# Replacements in a minibinder against a DUF3263 domain-containing protein

Target, a DUF3263 domain-containing protein: MTASDHDPADRAGDPSDRADDPAPGADPGSEVRALSARELAMLALERRSWAGPGAKERAIREELGLSPVRYYQLLNALIEDERALREDPVTVNRLRRVRAARRGRR

Starting minibinder: SNNFFSDEDEIWDAMLEVVKEIIKVLKKIKSSKETEEALNLLEQIETEGSPIESPGQLAPLLKKILKLLPEKDYKRLSKKIKEIMKKQ

All structures and binding effects described here are computed, and none has been measured.

## Trial 1: W12F+E46D+P51V

W12F+E46D+P51V is computed to be favorable against the starting design and becomes the current lead. In the loop between the binder's second and third helices, Pro51 rests against target Leu75, Asn76, Ile79 and Leu95, whereas Val51 meets target Tyr72 and Arg99. Binder Ser50 gains a backbone hydrogen bond with target Arg102, and binder Glu53 loses its salt bridge to target Arg94.

On the binder's first helix, Phe12 lies against target Arg102 as tryptophan does, and on the second, Asp46 only grazes the target. Valine may let the loop settle differently while keeping it nonpolar, but no single replacement can be credited.

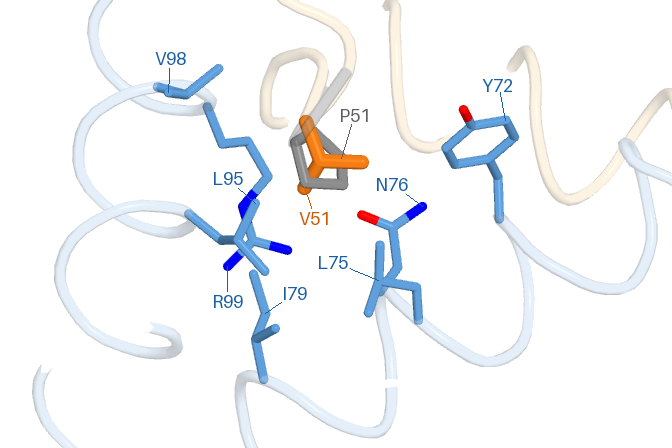
P51V, with the old side chain in gray, the new one in orange and target residues, including Tyr72, Leu75, Ile79 and Arg99, in blue. The close-ups each come from a single predicted structure, whose polar contacts are dashed; the description keeps to bonds found in a majority of the models.

## Trial 2: F12W+V51Q+E53Q

With F12W+V51Q+E53Q, predicted binding is greatly reduced, and the current lead stays. The variant cannot be placed reliably, so its contacts are unknown. In the current lead, Val51 touches target Tyr72 and Arg99, and binder Glu53 lies against target Val98. Since Trp12 merely restores the binder's starting residue, suspicion falls on the loop, which loses both a nonpolar side chain and a negative charge beside an arginine-rich target helix.

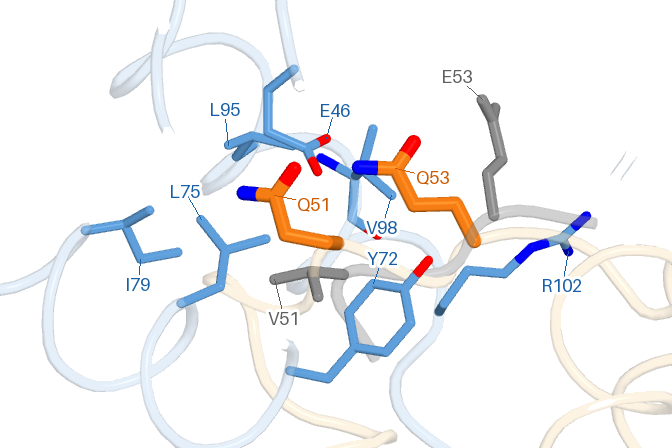
V51Q+E53Q laid onto the earlier design's pose, with target Tyr72, Leu95, Val98 and Arg102.

## Trial 3: E48R+V51W+L61N

E48R+V51W+L61N underperforms badly in silico and is dropped. No dependable complex emerges, so only the old contacts offer clues. Binder Glu48 makes a backbone hydrogen bond to target Arg103, which an arginine could repel. Tryptophan may be too bulky for the space binder Val51 fills, and asparagine is a poor stand-in for binder Leu61, which covers nonpolar target Pro68 and Val69 from the third helix.

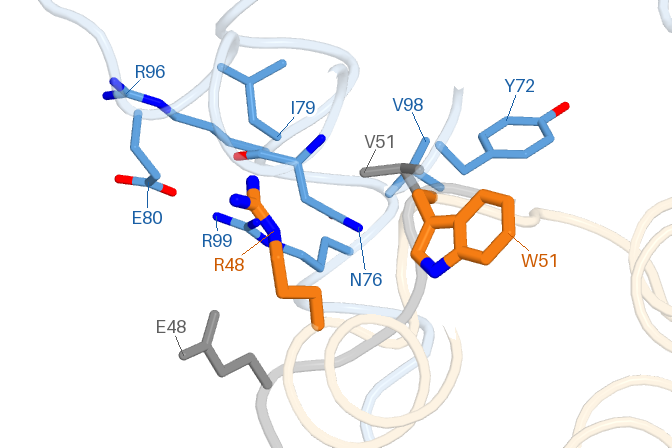
V51W+E48R superimposed on the earlier design's pose, with target Tyr72, Asn76, Ile79 and Arg99.

## Trial 4: L16E+Q44F

L16E+Q44F is computed to be unfavorable, leaving the current lead in place. Gln44, on the binder's second helix, hydrogen-bonds to target Asn76. Phenylalanine cannot make that bond and instead leans on target Asn76 and Arg99. Binder position 16, on the first helix, only brushes target Arg102 as either leucine or glutamate. Elsewhere, some contacts form and others vanish, including that of binder Val51 with target Tyr72. These mixed changes do not single out a cause.

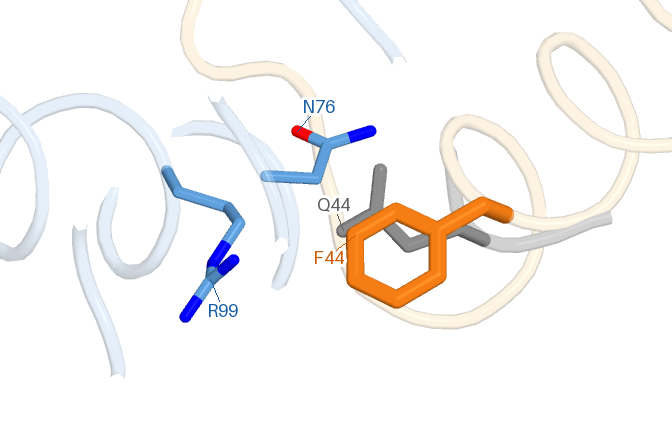
Q44F beside target Asn76 and Arg99.

## Trial 5: N3G+Q44F+K64V

N3G+Q44F+K64V outperforms the current lead in silico, and all three replacements are carried forward. Binder Phe44 again trades a hydrogen bond for contact with target Asn76 and Arg99, while binder position 3 has no stable contact before or after. On the binder's third helix, Lys64 forms a salt bridge with target Glu57 but also sits near the positive target Arg61. Valine gives up both the attraction and the repulsion and hardly reaches the target.

Binder Glu48 also gains a salt bridge with target Arg103. Because Q44F is shared with trial 4, the different outcome presumably comes from the accompanying replacements.

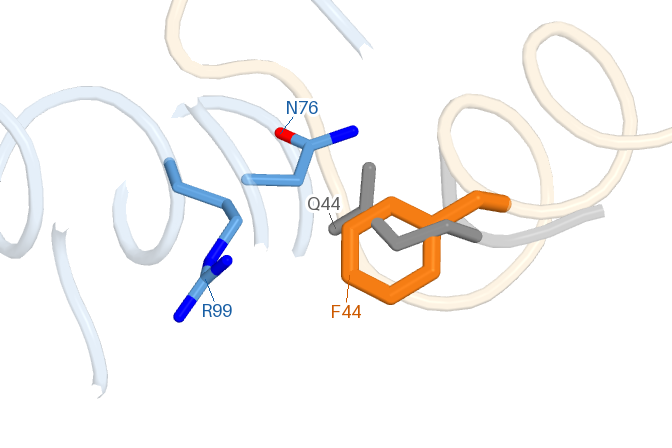
Q44F with target Asn76 and Arg99.

## Trial 6: E53V+V64R

E53V+V64R is predicted to be severely damaging and is not kept. In the current lead, Glu53 pairs with target Arg94, lies along target Leu95 and Val98, and makes a backbone hydrogen bond to target Arg102. Valine cannot supply the charge, and binder Arg64 would return a positive group to the neighborhood of target Arg61. Both explanations are inferences, as the variant has no trustworthy bound structure.

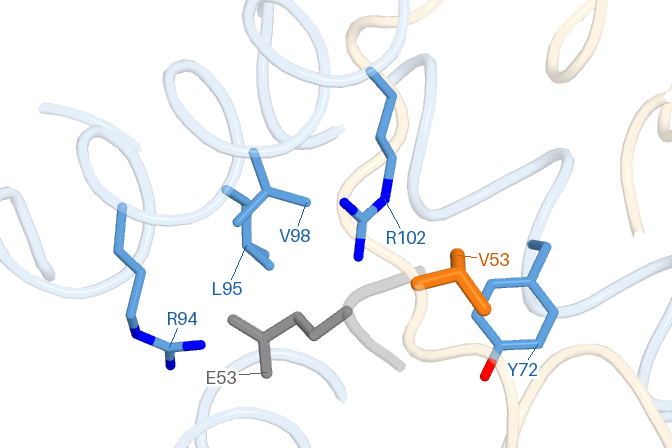
E53V laid onto the earlier design's pose, with target Arg94, Leu95, Val98 and Arg102.

## Trial 7: F12Y+S50T+E53Q

For F12Y+S50T+E53Q, predicted binding is sharply reduced, so the current lead stands. The contacts change surprisingly little. Binder Tyr12 still meets target Arg102, and binder Thr50 keeps the backbone hydrogen bond with target Arg99. Binder Gln53 stays against target Leu95 and Val98 but exchanges the salt bridge for hydrogen bonds to target Arg94 and Glu46.

The lost charge is a plausible cause, even though its removal also ends a repulsion from target Glu46. The other two replacements cannot be ruled out.

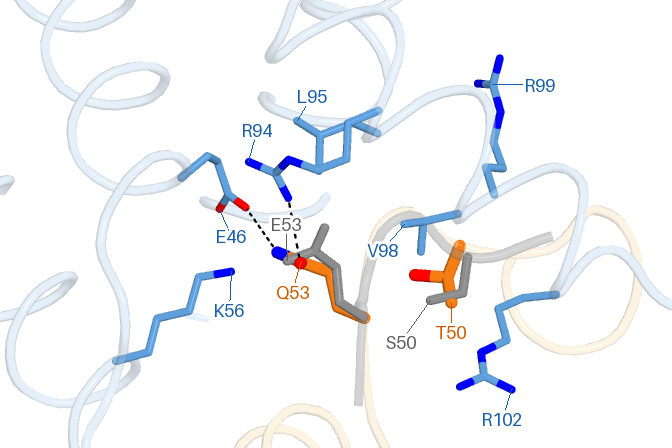
E53Q+S50T among target Glu46, Arg94, Arg99 and Arg102.

## Trial 8: D46K+V51P

D46K+V51P is predicted to be tolerated, performing about as well as the current lead without displacing it. Binder Pro51 covers target Leu75 and Ile79 as valine does, and touches target Leu95 in place of Arg99. This largely nonpolar patch appears to accept either compact side chain. Binder Asp46 only skims target Arg106 and lysine makes no lasting contact, which may be why the charge reversal has little apparent cost.

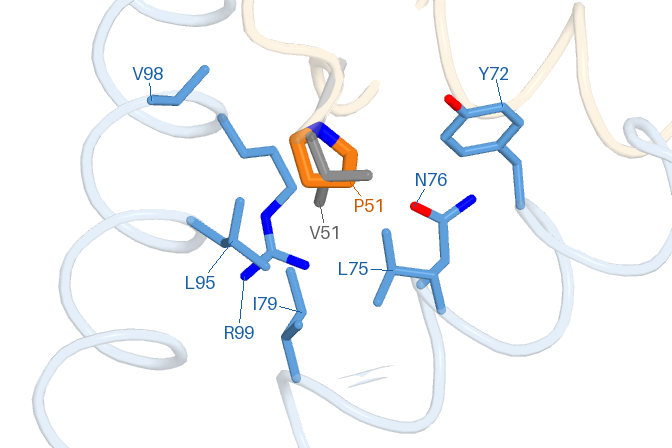
V51P with target Leu75, Ile79, Leu95 and Arg99.

## Trial 9: L41E+V51H+L61K

L41E+V51H+L61K is computed to be highly unfavorable and is discarded. Its position on the target is uncertain. In the current lead, Leu41 and Leu61 converge from the second and third helices onto target Val69 and Tyr72, while binder Val51 covers target Leu75 and Ile79. Burying charged or polar groups against these surfaces would probably strip them of water with little compensation.

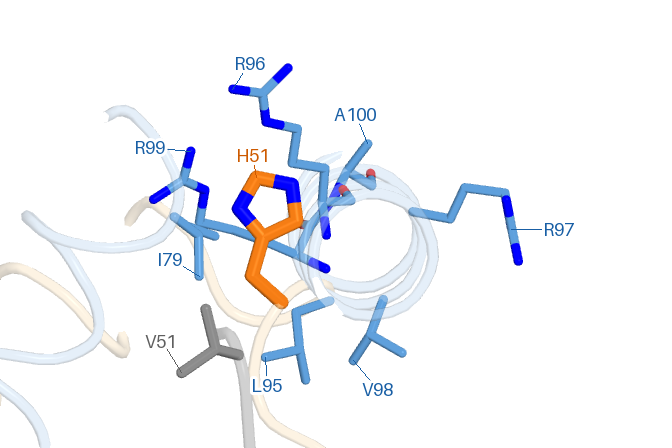
V51H superimposed on the earlier design's pose, with target Ile79, Leu95 and Arg99.

## Trial 10: L41I+V51E+V64S

L41I+V51E+V64S underperforms by a wide margin in silico, and the current lead remains. No convincing binding mode is found. V51E is the likeliest cause, since it puts a charge where the binder meets target Leu75 and Ile79, despite the positive target Arg99 nearby. Binder position 41 stays nonpolar, although its shape changes, and binder Val64 has little contact to lose.

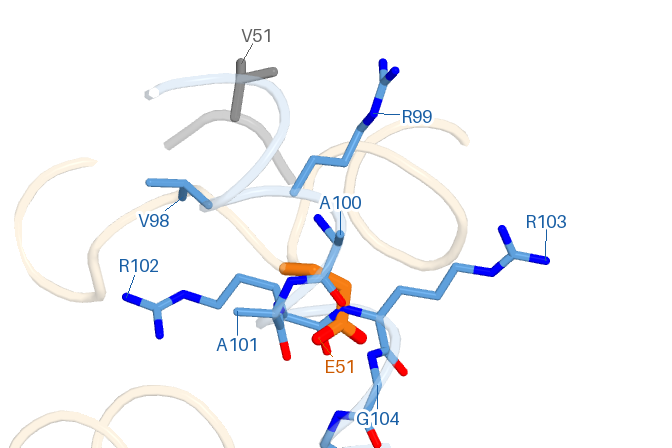
V51E laid onto the earlier design's pose, with target residues Val98 through Arg105.

## Trial 11: E37D+E48P

E37D+E48P is predicted to be very damaging and is set aside. Both positions lie in the binder's second helix, where Glu37 makes a backbone hydrogen bond to target Gln73 and Glu48 forms a salt bridge with target Arg103. The variant's contacts cannot be read with confidence. Proline removes a charge and may distort the end of the helix, while aspartate keeps its charge but is less suited to helices than glutamate.

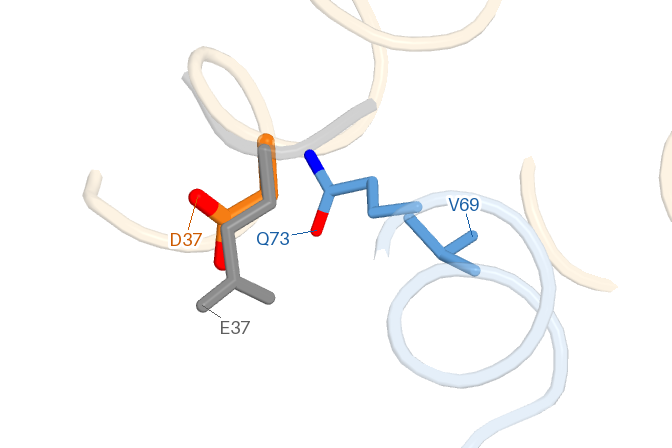
E37D with target Val69 and Gln73.

## Trial 12: L16I+E37D+E48P

With L16I+E37D+E48P, predicted binding is again greatly reduced, and nothing is carried forward. The bound arrangement remains unresolved. Binder Leu16 scarcely reaches target Arg106, and changing it to isoleucine does not rescue the other two replacements. The shared pair is the probable cause, though its members are not tested separately.

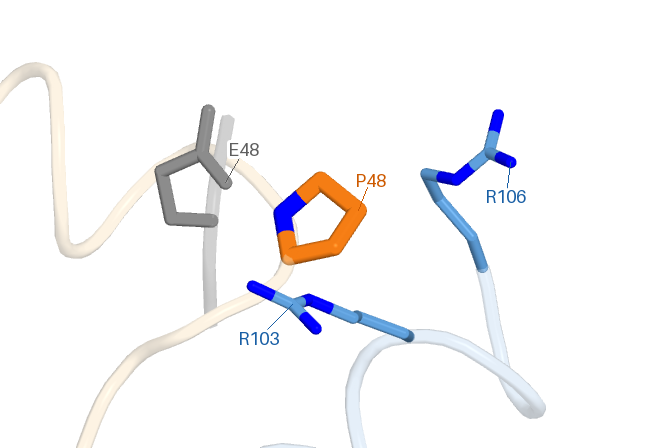
E48P with target Arg103 and Arg106.

## Trial 13: I52R+E53N

I52R+E53N is computed to be strongly unfavorable, so the current lead holds. Binder Ile52 rests on target Tyr72, and arginine would bring a long, charged side chain to that nonpolar contact. Asparagine is shorter than binder Glu53 and cannot form its salt bridge with target Arg94. Either change could unseat the loop, but there is no reliable structure to tell them apart.

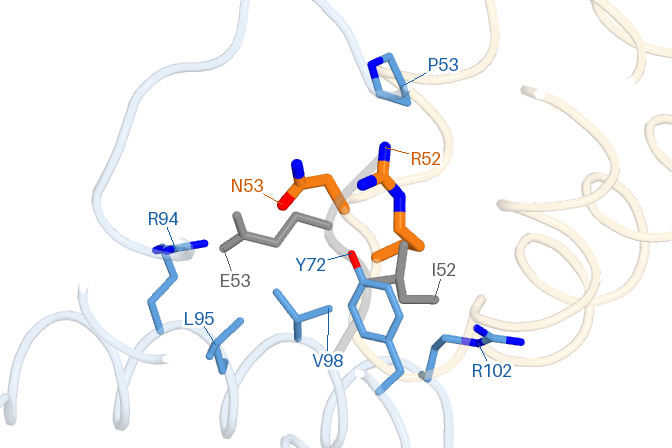
E53N+I52R with target Tyr72, Arg94, Leu95 and Val98.

## Trial 14: L16E+T47K

L16E+T47K is predicted to be advantageous and becomes the current lead. Where binder Leu16 makes only glancing contact, Glu16 forms salt bridges with target Arg102 and Arg106. Binder Asp13, one helical turn away, gains its own with target Arg102. Binder position 47 remains peripheral as lysine. In exchange, binder Val51 leaves target Ile79, and binder Glu53 loses its backbone hydrogen bond to target Arg102.

An acidic helix face meeting the target's arginine-rich end is a reasonable explanation, although L16E is not isolated. The same replacement makes no such bridges in trial 4, so its value seems to depend on the surrounding sequence.

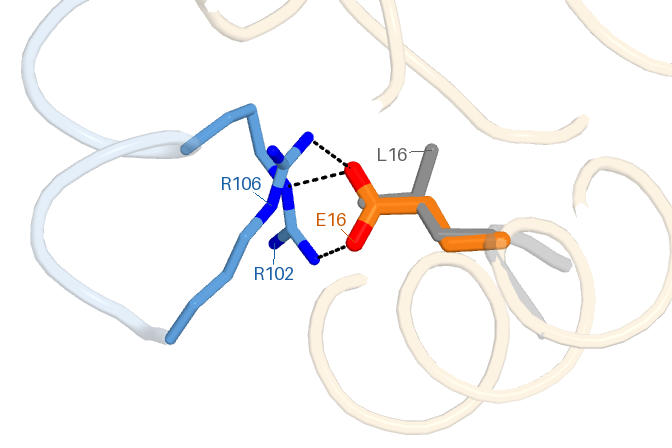
L16E with target Arg102 and Arg106.

## Trial 15: F12Y+S50N+V64R

F12Y+S50N+V64R underperforms severely in silico and is not adopted. It has no well-defined placement on the target. In the current lead, Phe12 lies against target Arg102, and binder Ser50 bonds backbone to backbone with target Arg99. Asparagine might alter the loop's shape, and binder Arg64 might be repelled by target Arg61. F12Y and V64R each appear in an earlier large loss, but never alone.

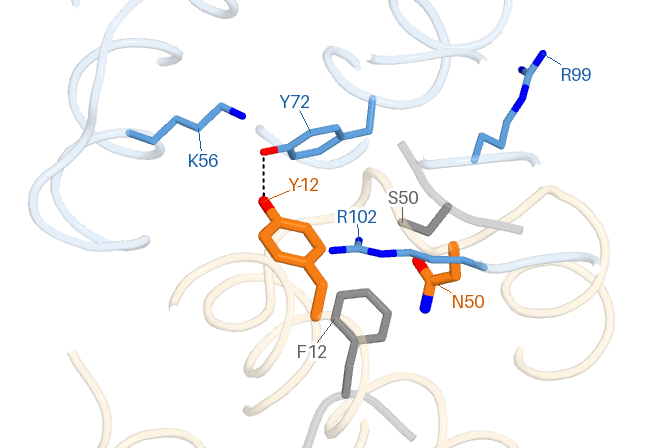
S50N+F12Y with target Lys56, Tyr72, Arg99 and Arg102.

## Trial 16: E37Y+I52L+P60L

For E37Y+I52L+P60L, predicted binding is reduced, and the current lead is retained. Binder Tyr37 leans on target Arg70 and Gln73 but lacks the backbone hydrogen bond seen with glutamate. Binder Leu52 keeps the contact with target Tyr72, and binder Leu60 stays on target Glu57 while shifting from target Gly54 to Pro53.

Farther away, binder Asp13 and Glu16 lose their salt bridges to target Arg102, and binder Gln57 loses a hydrogen bond to target Lys56. The new side chains may shift the binder enough to disturb these polar pairs.

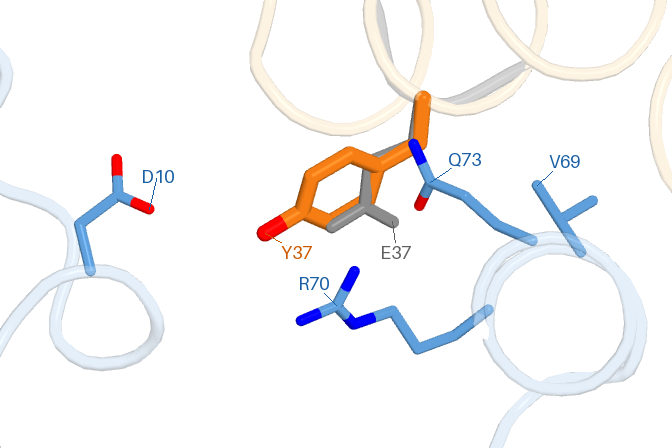
E37Y, with the old binder laid onto the new pose, near target Val69, Arg70 and Gln73.

## Trial 17: E16K+L61V

E16K+L61V is computed to be unfavorable and is not kept. Binder Lys16 hydrogen-bonds to the backbone of target Arg102 but forfeits glutamate's salt bridges, and binder Asp13 also loses its bridge to that arginine. Binder Val61 still touches target Tyr72 but, being shorter than leucine, no longer covers target Pro68 and Val69. Poorer charge pairing and reduced nonpolar contact may both contribute.

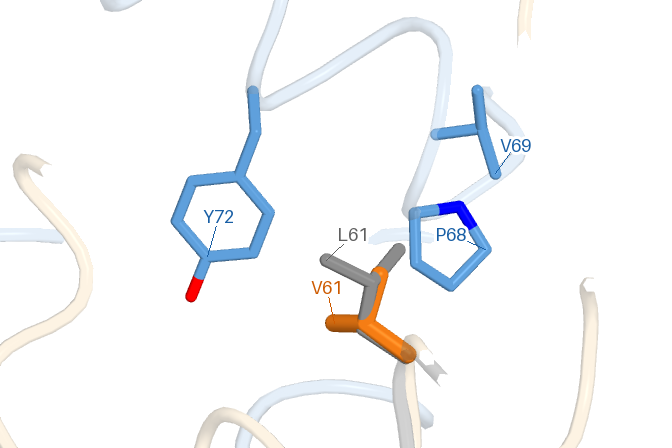
L61V with target Pro68, Val69 and Tyr72.

## N3G+W12F+L16E+Q44F+E46D+T47K+P51V+K64V

The best design overall is the current lead from trial 14, which also carries the replacements of trials 1 and 5. It far outperforms the starting design in silico, and its interface is predicted with confidence.

Final minibinder: SNGFFSDEDEIFDAMEEVVKEIIKVLKKIKSSKETEEALNLLEFIDKEGSVIESPGQLAPLLKVILKLLPEKDYKRLSKKIKEIMKKQ

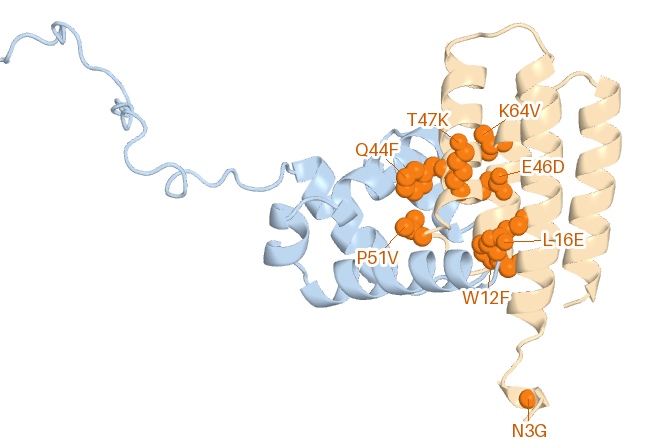
The whole final complex, with the target in pale blue, the binder in pale orange and side chains that differ from the start as orange spheres.

## What the target wants from a binder

The predictions favor a nonpolar center. Binder Leu41, Ile52, Leu61 and Ile65 together cover target Pro68, Val69 and Tyr72, with binder Phe44 alongside on target Asn76 and Arg99. Binder position 51 suits a compact residue, valine or proline. Every variant with a polar, charged or bulky residue there fares far worse, although each also carries other replacements.

Around this center, the predictions favor acidic side chains facing the target's arginines. Binder Asp9, Asp13 and Glu16 engage the cluster of target Arg102, Arg105 and Arg106, where binder Phe12 adds an aromatic contact. Binder Glu48 pairs with target Arg103, and binder Glu53 with target Arg94. Every variant lacking either of these last two glutamates shows a large loss in predicted binding.

The same results argue for keeping binder Ser50, whose backbone bonds to target Arg99. They argue against polar or charged residues at binder positions 41 and 61, a shorter side chain at 61, proline at 48, and positive charge at 16, 48 or 64. Since replacements always come in combination, each of these preferences is an inference.